User: The starting design is a 92-residue minibinder against 2-amino-4-hydroxy-6-hydroxymethyldihydropteridine pyrophosphokinase from Prevotellaceae. How does it sit?

Starting design: MSEEDRQEIIEIAELLLAALEKGNARRAYDILVDLVYSPPREQYKKMSPEVREVAKKLRKIAEETGYMGYLPPAYAAKTKKLVKKLIKLLKQ

Target: MKHKVIIALGSNYLQAVHIRWASERLAHLLDDCHYSRMLWTADVKGSGKWYMNRLVAGSTTLSAEQLQQLLKETEAETGRSHKRVTIDLDLMQYDSQRYHEKDWQRRYITDIINDIL

Predicted complex (target, then binder):
């Protein structure tokens, strides 16, 4: 059974490079992928750091737990070893189940969610 | 501005130079975007006028090529010259 999912991508180091890499990776991990535009957002902590964000919608036959584990393994492929967020891959929605509920009102979701609906 | 931030900019600039030397126009565009927008852009405000002027010219190239998403040969040549200058200024 295919499940509809939304994944949030974020990067604060070599942002365009890593967001493109992750987008291509997800096209191999999910079915029927489609993508929002890329969005620059300021770090909410005021660190002077900037993120590039993107949303990806697609389908999977994996359970939410299996998908989350696969996303974690995919993040590890970039060598997230320093203070650098090469890539974050967050499961935001799995069918009707939402994750990171407080973030759904933040700009990195609200500004680009309509690109994938 | 920390020395770590300055070394990060040098690192990104050297990756851009390498992509340009290999003729990888798409990768070079992506690295140029990462070099001139957001965290590096804010750090440039704290640097010398010469660095700021080079960063401004590189940002202009990113703006002009953004609709294509790659650096055509003339833009790649101009970017290569500017990024070499940026590296030199940051390492002095």
């Amino acid at each position: 059974m295919k499940h509809k999912v939304i994944i949030a991508l974020g990067s604060n180091y070599l942002q365009a490079v890593h967001i493109r890499w992750a987008s291509e990776r997800l096209a191999h991990l999910l079915d029927d992928c489609h993508y929002s535009r890329m969005l620059w957002t300021a770090d909410v902590k005021g660190s002077g750091k900037w993120y590039m964000n993107r949303l990806v919608a697609g389908s999977t036959t994996l359970s939410a737990e299996q998908l989350q584990q696969l996303l974690k393994e995919t993040e590890a492929e970039t060598g997230r070893s320093h203070k650098r967020v090469t890539i974050d891959l967050d499961l935001m929605q799995y069918d009707s189940q939402r994750y990171h509920e407080k973030d759904w009102q933040r700009r990195y979701i609200t500004d680009i969610i309509n690109d994938i609906l | 501005m920390s020395e770590e931030d300055r070394q990060e900019i040098i690192e990104i600039a050297e990756l851009l130079l390498a992509a340009l030397e290999k003729g990888n126009a798409r990768r070079a565009y992506d690295i140029l975007v990462d070099l001139v927008y957001s965290p590096p852009r804010e750090q440039y405000k704290k640097m010398s006028p010469e660095v700021r002027e080079v960063a401004k010219k590189l940002r202009k190239i990113a703006e002009e090529t953004g609709y294509m998403g790659y650096l055509p040969p003339a833009y790649a040549a101009k970017t290569k010259k500017l990024v070499k200058k940026l590296i030199k200024l940051l390492k002095q």

Expert: Every structure and binding effect here is predicted; none of these binders has been made or tested.

On binder helix 1, E8, I12 and L15 cover target Y13 and L14, while E11 pairs with target R84. Helix 2 runs across target A16, V17 and R20 toward target W40, and the following loop meets target K49 and W50. Each step mutates the baseline, meaning the best binder so far.

User: Binder D34 hydrogen-bonds to the backbone of target Q15, A16 and V17, and binder Y37 rests on target W40. How does D34S+Y37R alter recognition?

Expert: Predicted recognition improves greatly, making this the baseline. S34 keeps the bonds to target Q15 and A16, while R37 only grazes target W40. Binder I31 gains target L14 as binder L15 loses it. A small, uncharged serine may fit better against that backbone, though either mutation could be responsible.

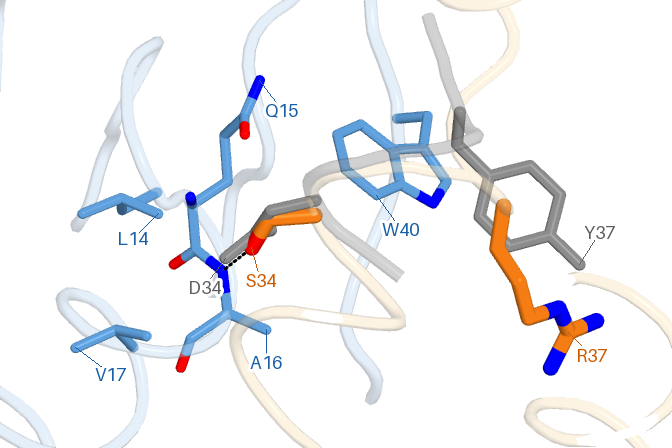
D34S+Y37R beside target L14, Q15, A16, V17 and W40, with old side chains gray, new ones orange and target residues blue. In every panel, a dashed line is a polar contact in that particular model; a bond that most other predictions lack is treated as absent in the text.

User: Binder E8 touches target Y13 and forms a salt bridge with target K49; binder P40, in the loop, lies on target W50. Before I order E8Y+P40M, does it hurt binding?

Expert: Yes, predicted binding suffers badly. Y8 still touches target Y13 but cannot form the salt bridge, and M40 has no lasting contact. Losing either the charge or the proline's rigidity could explain it.

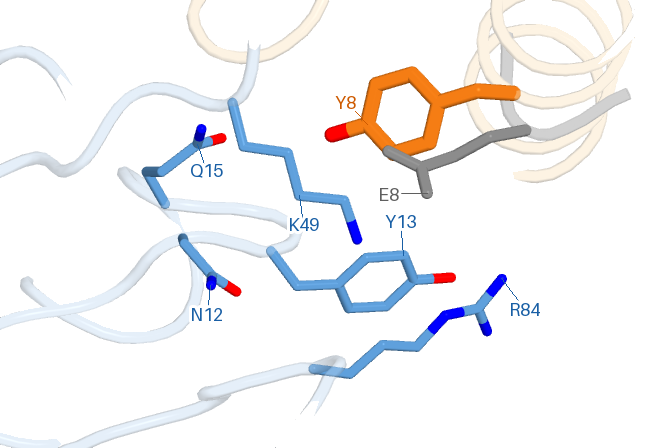
E8Y near target Y13, K49 and R84.

User: Binder R26, on helix 2, lies against target R20 despite their like charges, and binder P40 meets target W50. Claim: R26D+P40L beats the baseline. Agree or disagree?

Expert: Disagree; it is predicted to bind far worse. Neither new residue keeps hold of the target. Aspartate may be too short to reach target R20, and replacing the proline again removes its tryptophan contact.

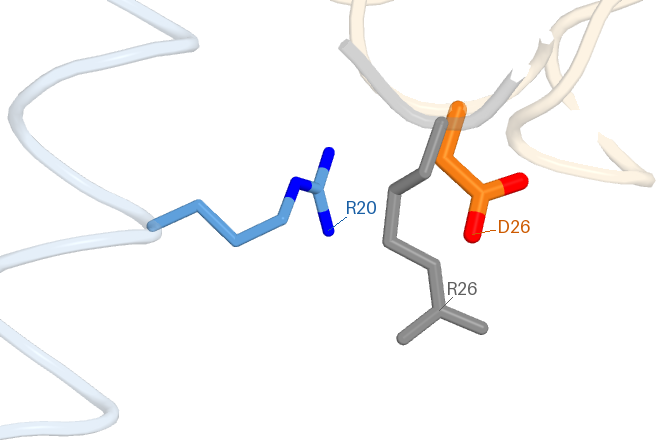
R26D beside target R20.

User: Binder E8 contacts target Y13 and K49, while binder L15 only brushes target Y13 and L14. Does E8A+L15V improve binding?

Expert: No, predicted binding is much worse, and the binder has no reliable placement. Alanine cannot pair with target K49, a plausible cost, but valine's poorer fit in helices could also matter.

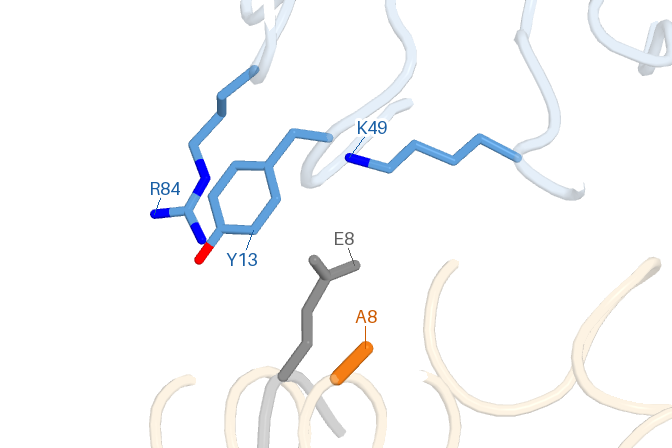
E8A with target Y13, K49 and R84.

User: Binder E11 hydrogen-bonds to target Y13 and pairs with target R84; binder L15 grazes target L14. Does E11K+L15Y improve complementarity?

Expert: No, modelled binding worsens sharply. Y15 reaches target L14, but K11 puts a positive charge beside target R84. Binder E8 also loses its salt bridge, and binder P39 its tryptophan contacts. Repulsion probably contributes.

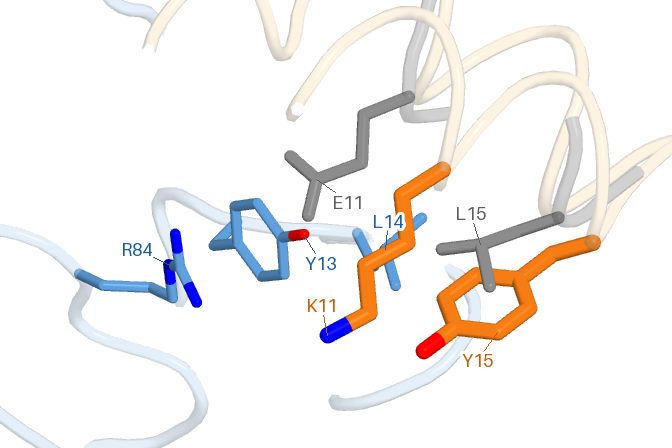
E11K+L15Y near target Y13, L14 and R84.

User: Binder E11 holds target Y13 and R84, and binder S34 bonds to the backbone of target Q15 and A16. How does E11D+S34T alter recognition?

Expert: Predicted recognition worsens greatly, with no dependable binding arrangement. Both mutations look conservative, but aspartate shortens the acid's reach, and threonine's extra methyl may crowd the target backbone.

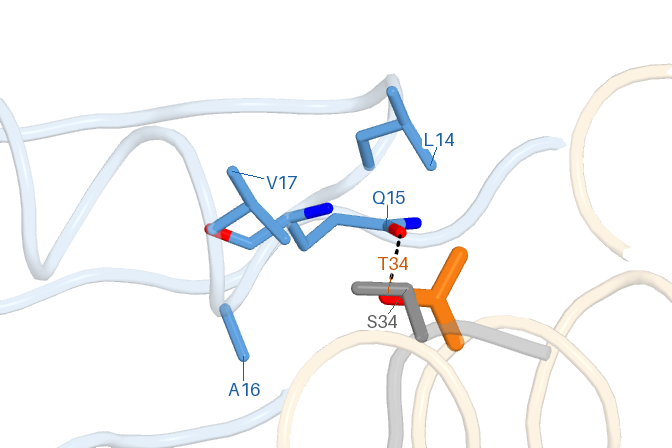
S34T beside target L14, Q15, A16 and V17.

User: On helix 2, I31 sits against target L14 and R37 skims target W40. Before I order I31M+R37N, does it hurt binding?

Expert: Yes, computed binding suffers heavily. N37 touches target W40, but M31 meets target V17 instead of L14, and binder S34 loses its bond to target A16. This suggests a less favorable seating of the helix.

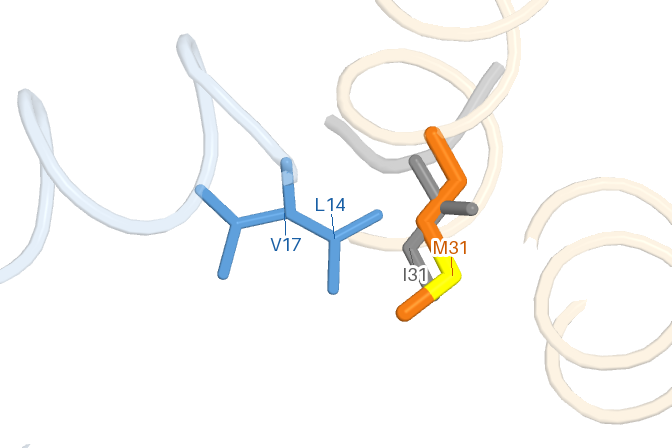
I31M with target L14 and V17.

User: Binder S34 bonds to the target backbone, and P39, in the binder loop, rests on target W40 and W50. Claim: S34N+P39Y is the better binder. Agree?

Expert: Disagree; predicted binding is far worse, and no trustworthy placement emerges. Asparagine may be too large for the serine's space, though the bulky tyrosine could also be responsible.

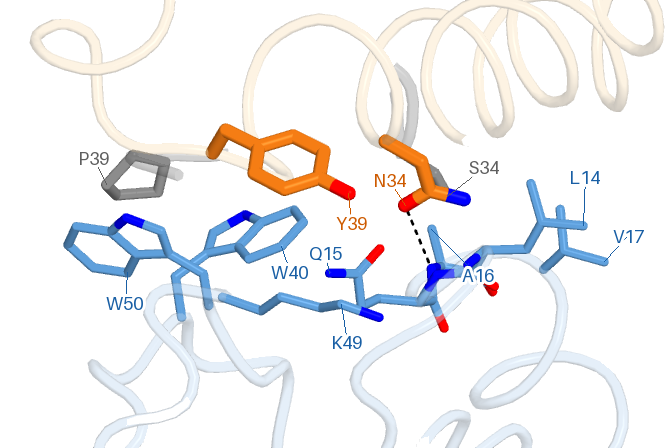
S34N+P39Y near target L14 through V17, W40, K49 and W50.

User: Binder G66, in helix 4, and L89, in helix 5, have no consistent target contact. Does G66E+L89I improve binding?

Expert: Yes, predicted binding improves, and both mutations join the baseline. Neither new residue engages the target, although binder S38 now touches target W50. Replacing glycine might steady the helix, but the contacts do not really explain the gain.

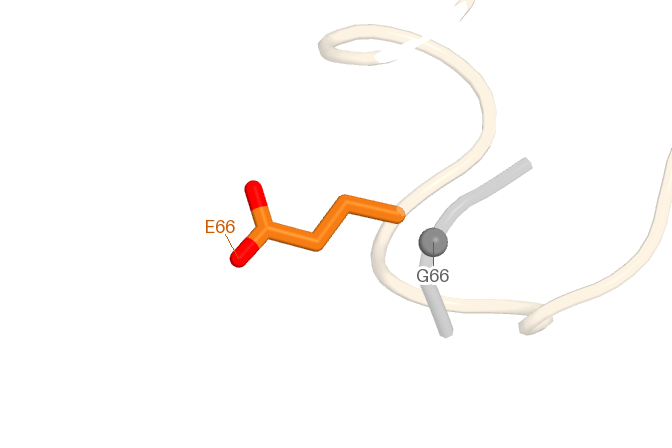
G66E, with no target residue close enough to draw.

User: Binder L15 brushes target Y13 and L14. Binder D30 lies against target A16, V17 and R20, forming a salt bridge with the last. Before I order L15M+D30M, does it hurt binding?

Expert: Yes, binding is expected to suffer greatly. M15 touches target L14, M30 keeps the same neighbors without the salt bridge, and binder E4 gains a bridge to target K83. A long nonpolar chain beside target R20 may be unfavorable, but its effect is not isolated.

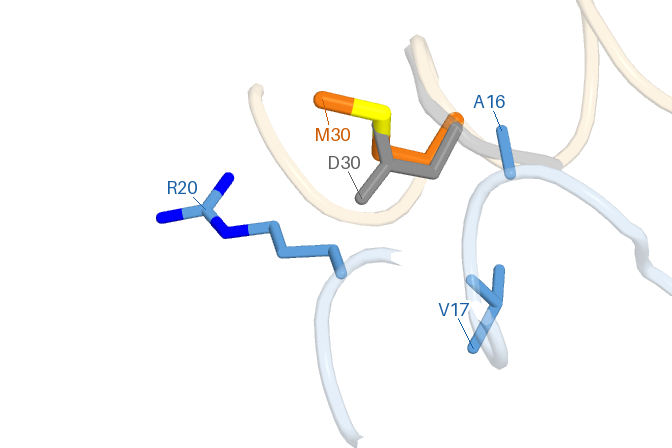
D30M beside target A16, V17 and R20.

User: Binder I31 meets target L14, and S38, ending helix 2, meets target W40 and W50. Claim: I31F+S38T binds better than the baseline. Agree?

Expert: Disagree; it is modelled as far weaker. F31 spans target L14 and V17, but T38 and binder P39 lose the tryptophans, and binder S34 loses its bond to target A16. Added bulk at either position may displace the helix.

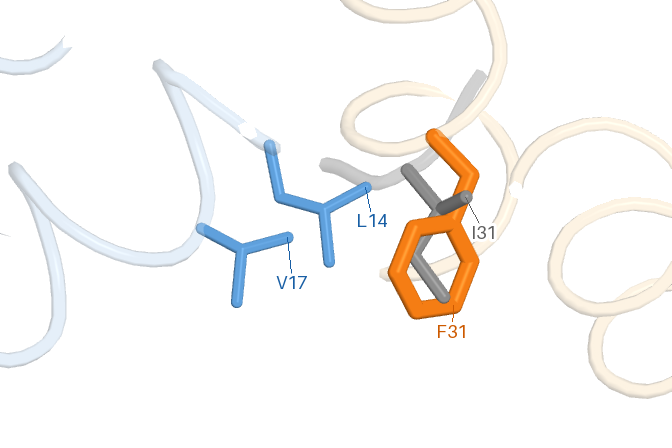
I31F with target L14 and V17.

User: Binder I31 and S34 both touch target L14, and the serine also bonds to the target backbone. Does I31M+S34I improve binding?

Expert: No, predicted binding is much worse, and the binder's position becomes uncertain. Isoleucine adds bulk at binder position 34 and has no hydroxyl for hydrogen bonding, which likely suits that spot poorly.

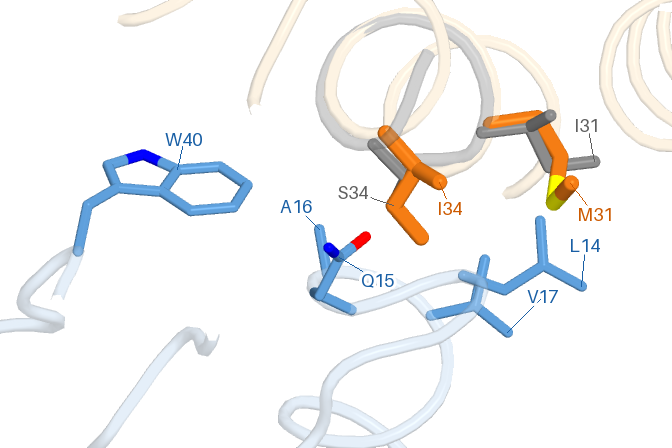
I31M+S34I laid onto the earlier design's pose, near target L14 through V17 and W40.

User: Binder P39 rests on target W40 and W50, with its backbone bonded to the latter. M47, in binder helix 3, has no regular contact. Does P39E+M47F improve complementarity?

Expert: No, predicted binding is about unchanged, so the baseline stays. Neither new residue holds the target, and binder S38 loses target W50. This proline seems replaceable, unless F47 compensates in a way the contacts do not show.

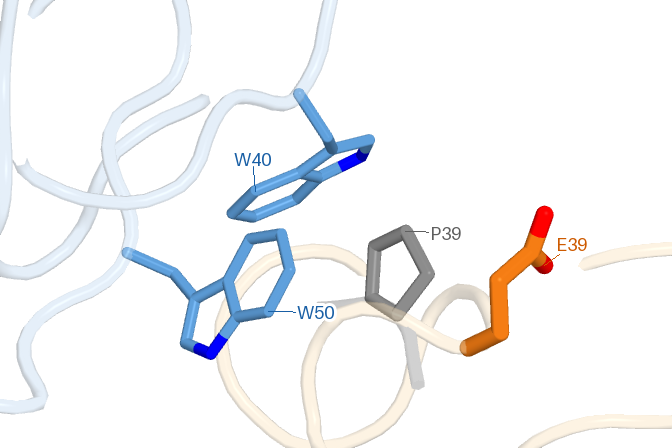
P39E near target W40 and W50.

User: Binder D30 pairs with target R20, and binder S38 touches target W40 and W50. How does D30G+S38A alter recognition?

Expert: Predicted recognition is essentially unchanged, and neither mutation is kept. G30 merely skims target A16 and V17, while A38 retains both tryptophans. The salt bridge may be dispensable, or alanine may offset its loss.

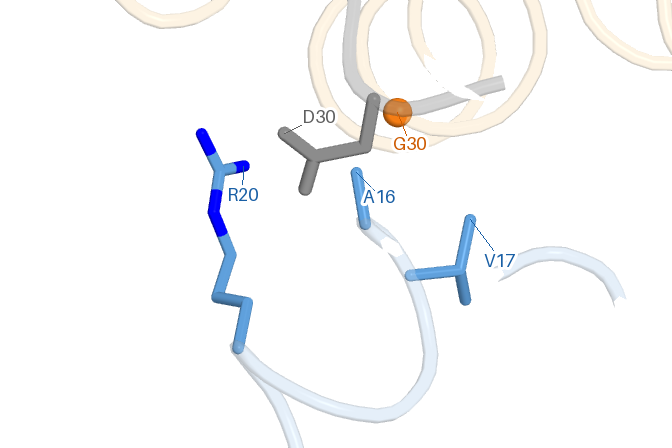
D30G beside target A16, V17 and R20.

User: Binder E11 engages target Y13 and R84; E42, in binder helix 3, has no stable target partner. Before I order E11W+E42D, does it hurt binding?

Expert: Yes, computed binding suffers severely, with no convincing docked position. E11W is the likelier cause, since it replaces a charge partner with a bulky neutral ring.

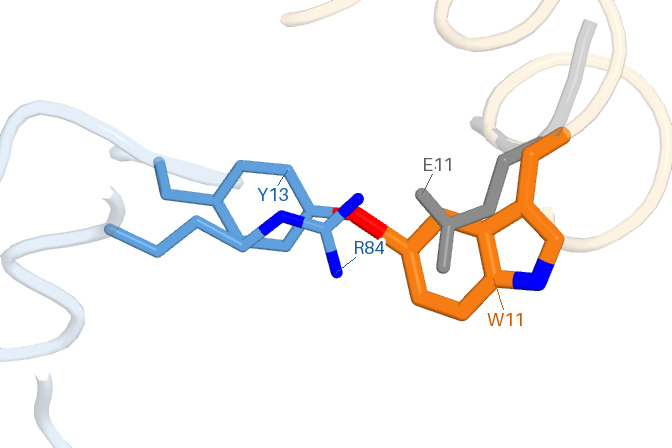
E11W with target Y13 and R84.

User: Binder E11 bonds to target Y13 and R84, and binder P39 lies on target W40 and W50. Claim: E11S+P39D is an improvement. Agree?

Expert: Disagree; it is predicted to bind worse. S11 hardly reaches target Y13 and makes no salt bridge, while D39 loses the tryptophans. Since an acid at binder position 39 is tolerated in P39E+M47F, suspicion falls mainly on E11S.

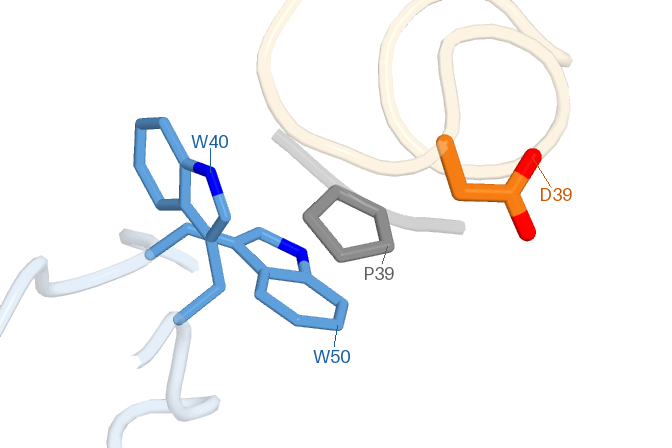
P39D near target W40 and W50.

User: Binder L15 grazes target Y13 and L14, and binder S38 sits against target W40 and W50. Does L15M+S38D improve binding?

Expert: No, it makes modelled binding worse. M15 rests on target L14, but D38 has no lasting contact. A carboxylate is costly to strip of water, so it probably fits poorly against those rings.

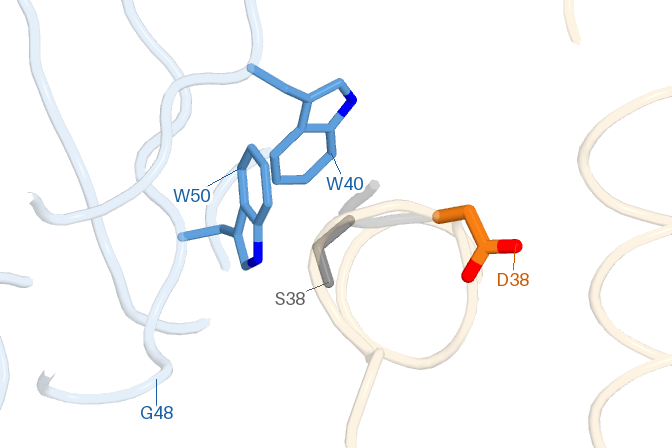
S38D with target W40, G48 and W50.

User: Binder S38 and P39 both contact target W40 and W50. Does S38G+P39R improve complementarity?

Expert: Yes, predicted binding improves, and this becomes the baseline. The G38 backbone hydrogen-bonds to target Q15 and to the backbone of target W50, while R39 lies along target K49. Binder R37 settles on target W40, and binder E4 pairs with target K83. Glycine may let the main chain approach more closely, though the credit belongs to the pair.

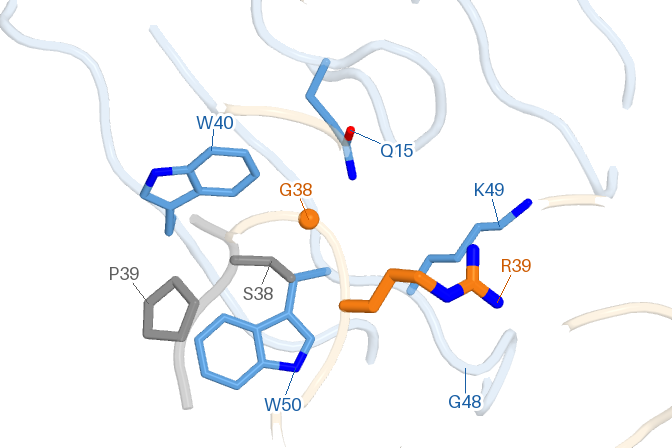
S38G+P39R among target Q15, W40, G48, K49 and W50.

User: Binder I31 touches target L14, and Q43, in binder helix 3, hydrogen-bonds to the backbone of target G48. How does I31L+Q43N alter recognition?

Expert: Predicted recognition worsens. L31 trades target L14 for V17, the shorter N43 loses the hydrogen bond, and binder E8 and R39 no longer pack against target K49. Side-chain shape and reach may matter even when the chemistry is conserved.

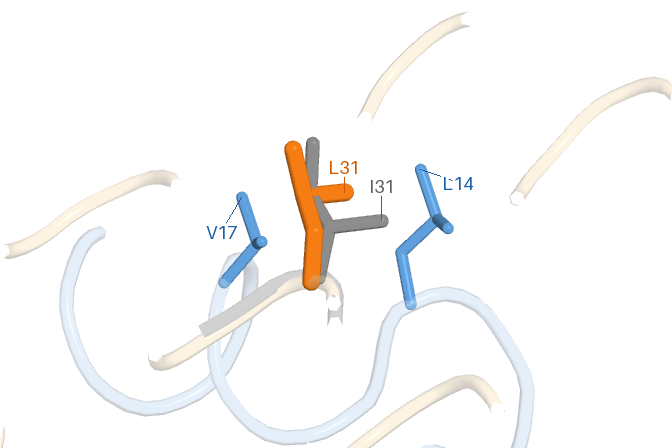
I31L beside target L14 and V17.

User: Which design is best overall, and what does this target want?

Expert: The best carries D34S+Y37R+S38G+P39R+G66E+L89I. It is predicted to bind far better than the start, with a confidently modelled interface.

Final design: MSEEDRQEIIEIAELLLAALEKGNARRAYDILVSLVRGRPREQYKKMSPEVREVAKKLRKIAEETEYMGYLPPAYAAKTKKLVKKLIKILKQ

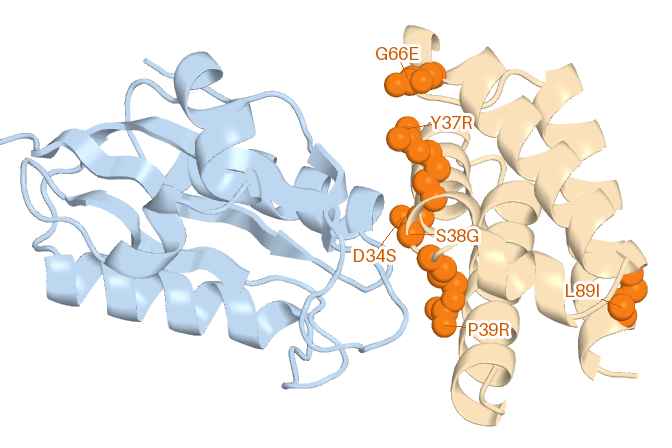
The final complex, with the target pale blue, the binder pale orange and side chains that differ from the start as orange spheres.

Because the mutations come in pairs, preferences at single positions are inferences. On binder helix 1, the predictions favor glutamates at 8 and 11, facing target Y13, K49 and R84. Around target L14 they favor nonpolar cover from binder I12, L15 and I31. Where helix 2 nears the target backbone, they favor small residues: serine at 34 and glycine at 38, the latter alongside R39. Beyond that, they favor keeping binder P40 on target W50 and binder Q43 within reach of target G48.

Binder positions 30 and 39 tolerate some substitutions. The predictions argue against shortening or removing the acid at 11, enlarging the serine at 34, putting a branched or acidic residue at 38, and replacing I31 with side chains that lean toward target V17.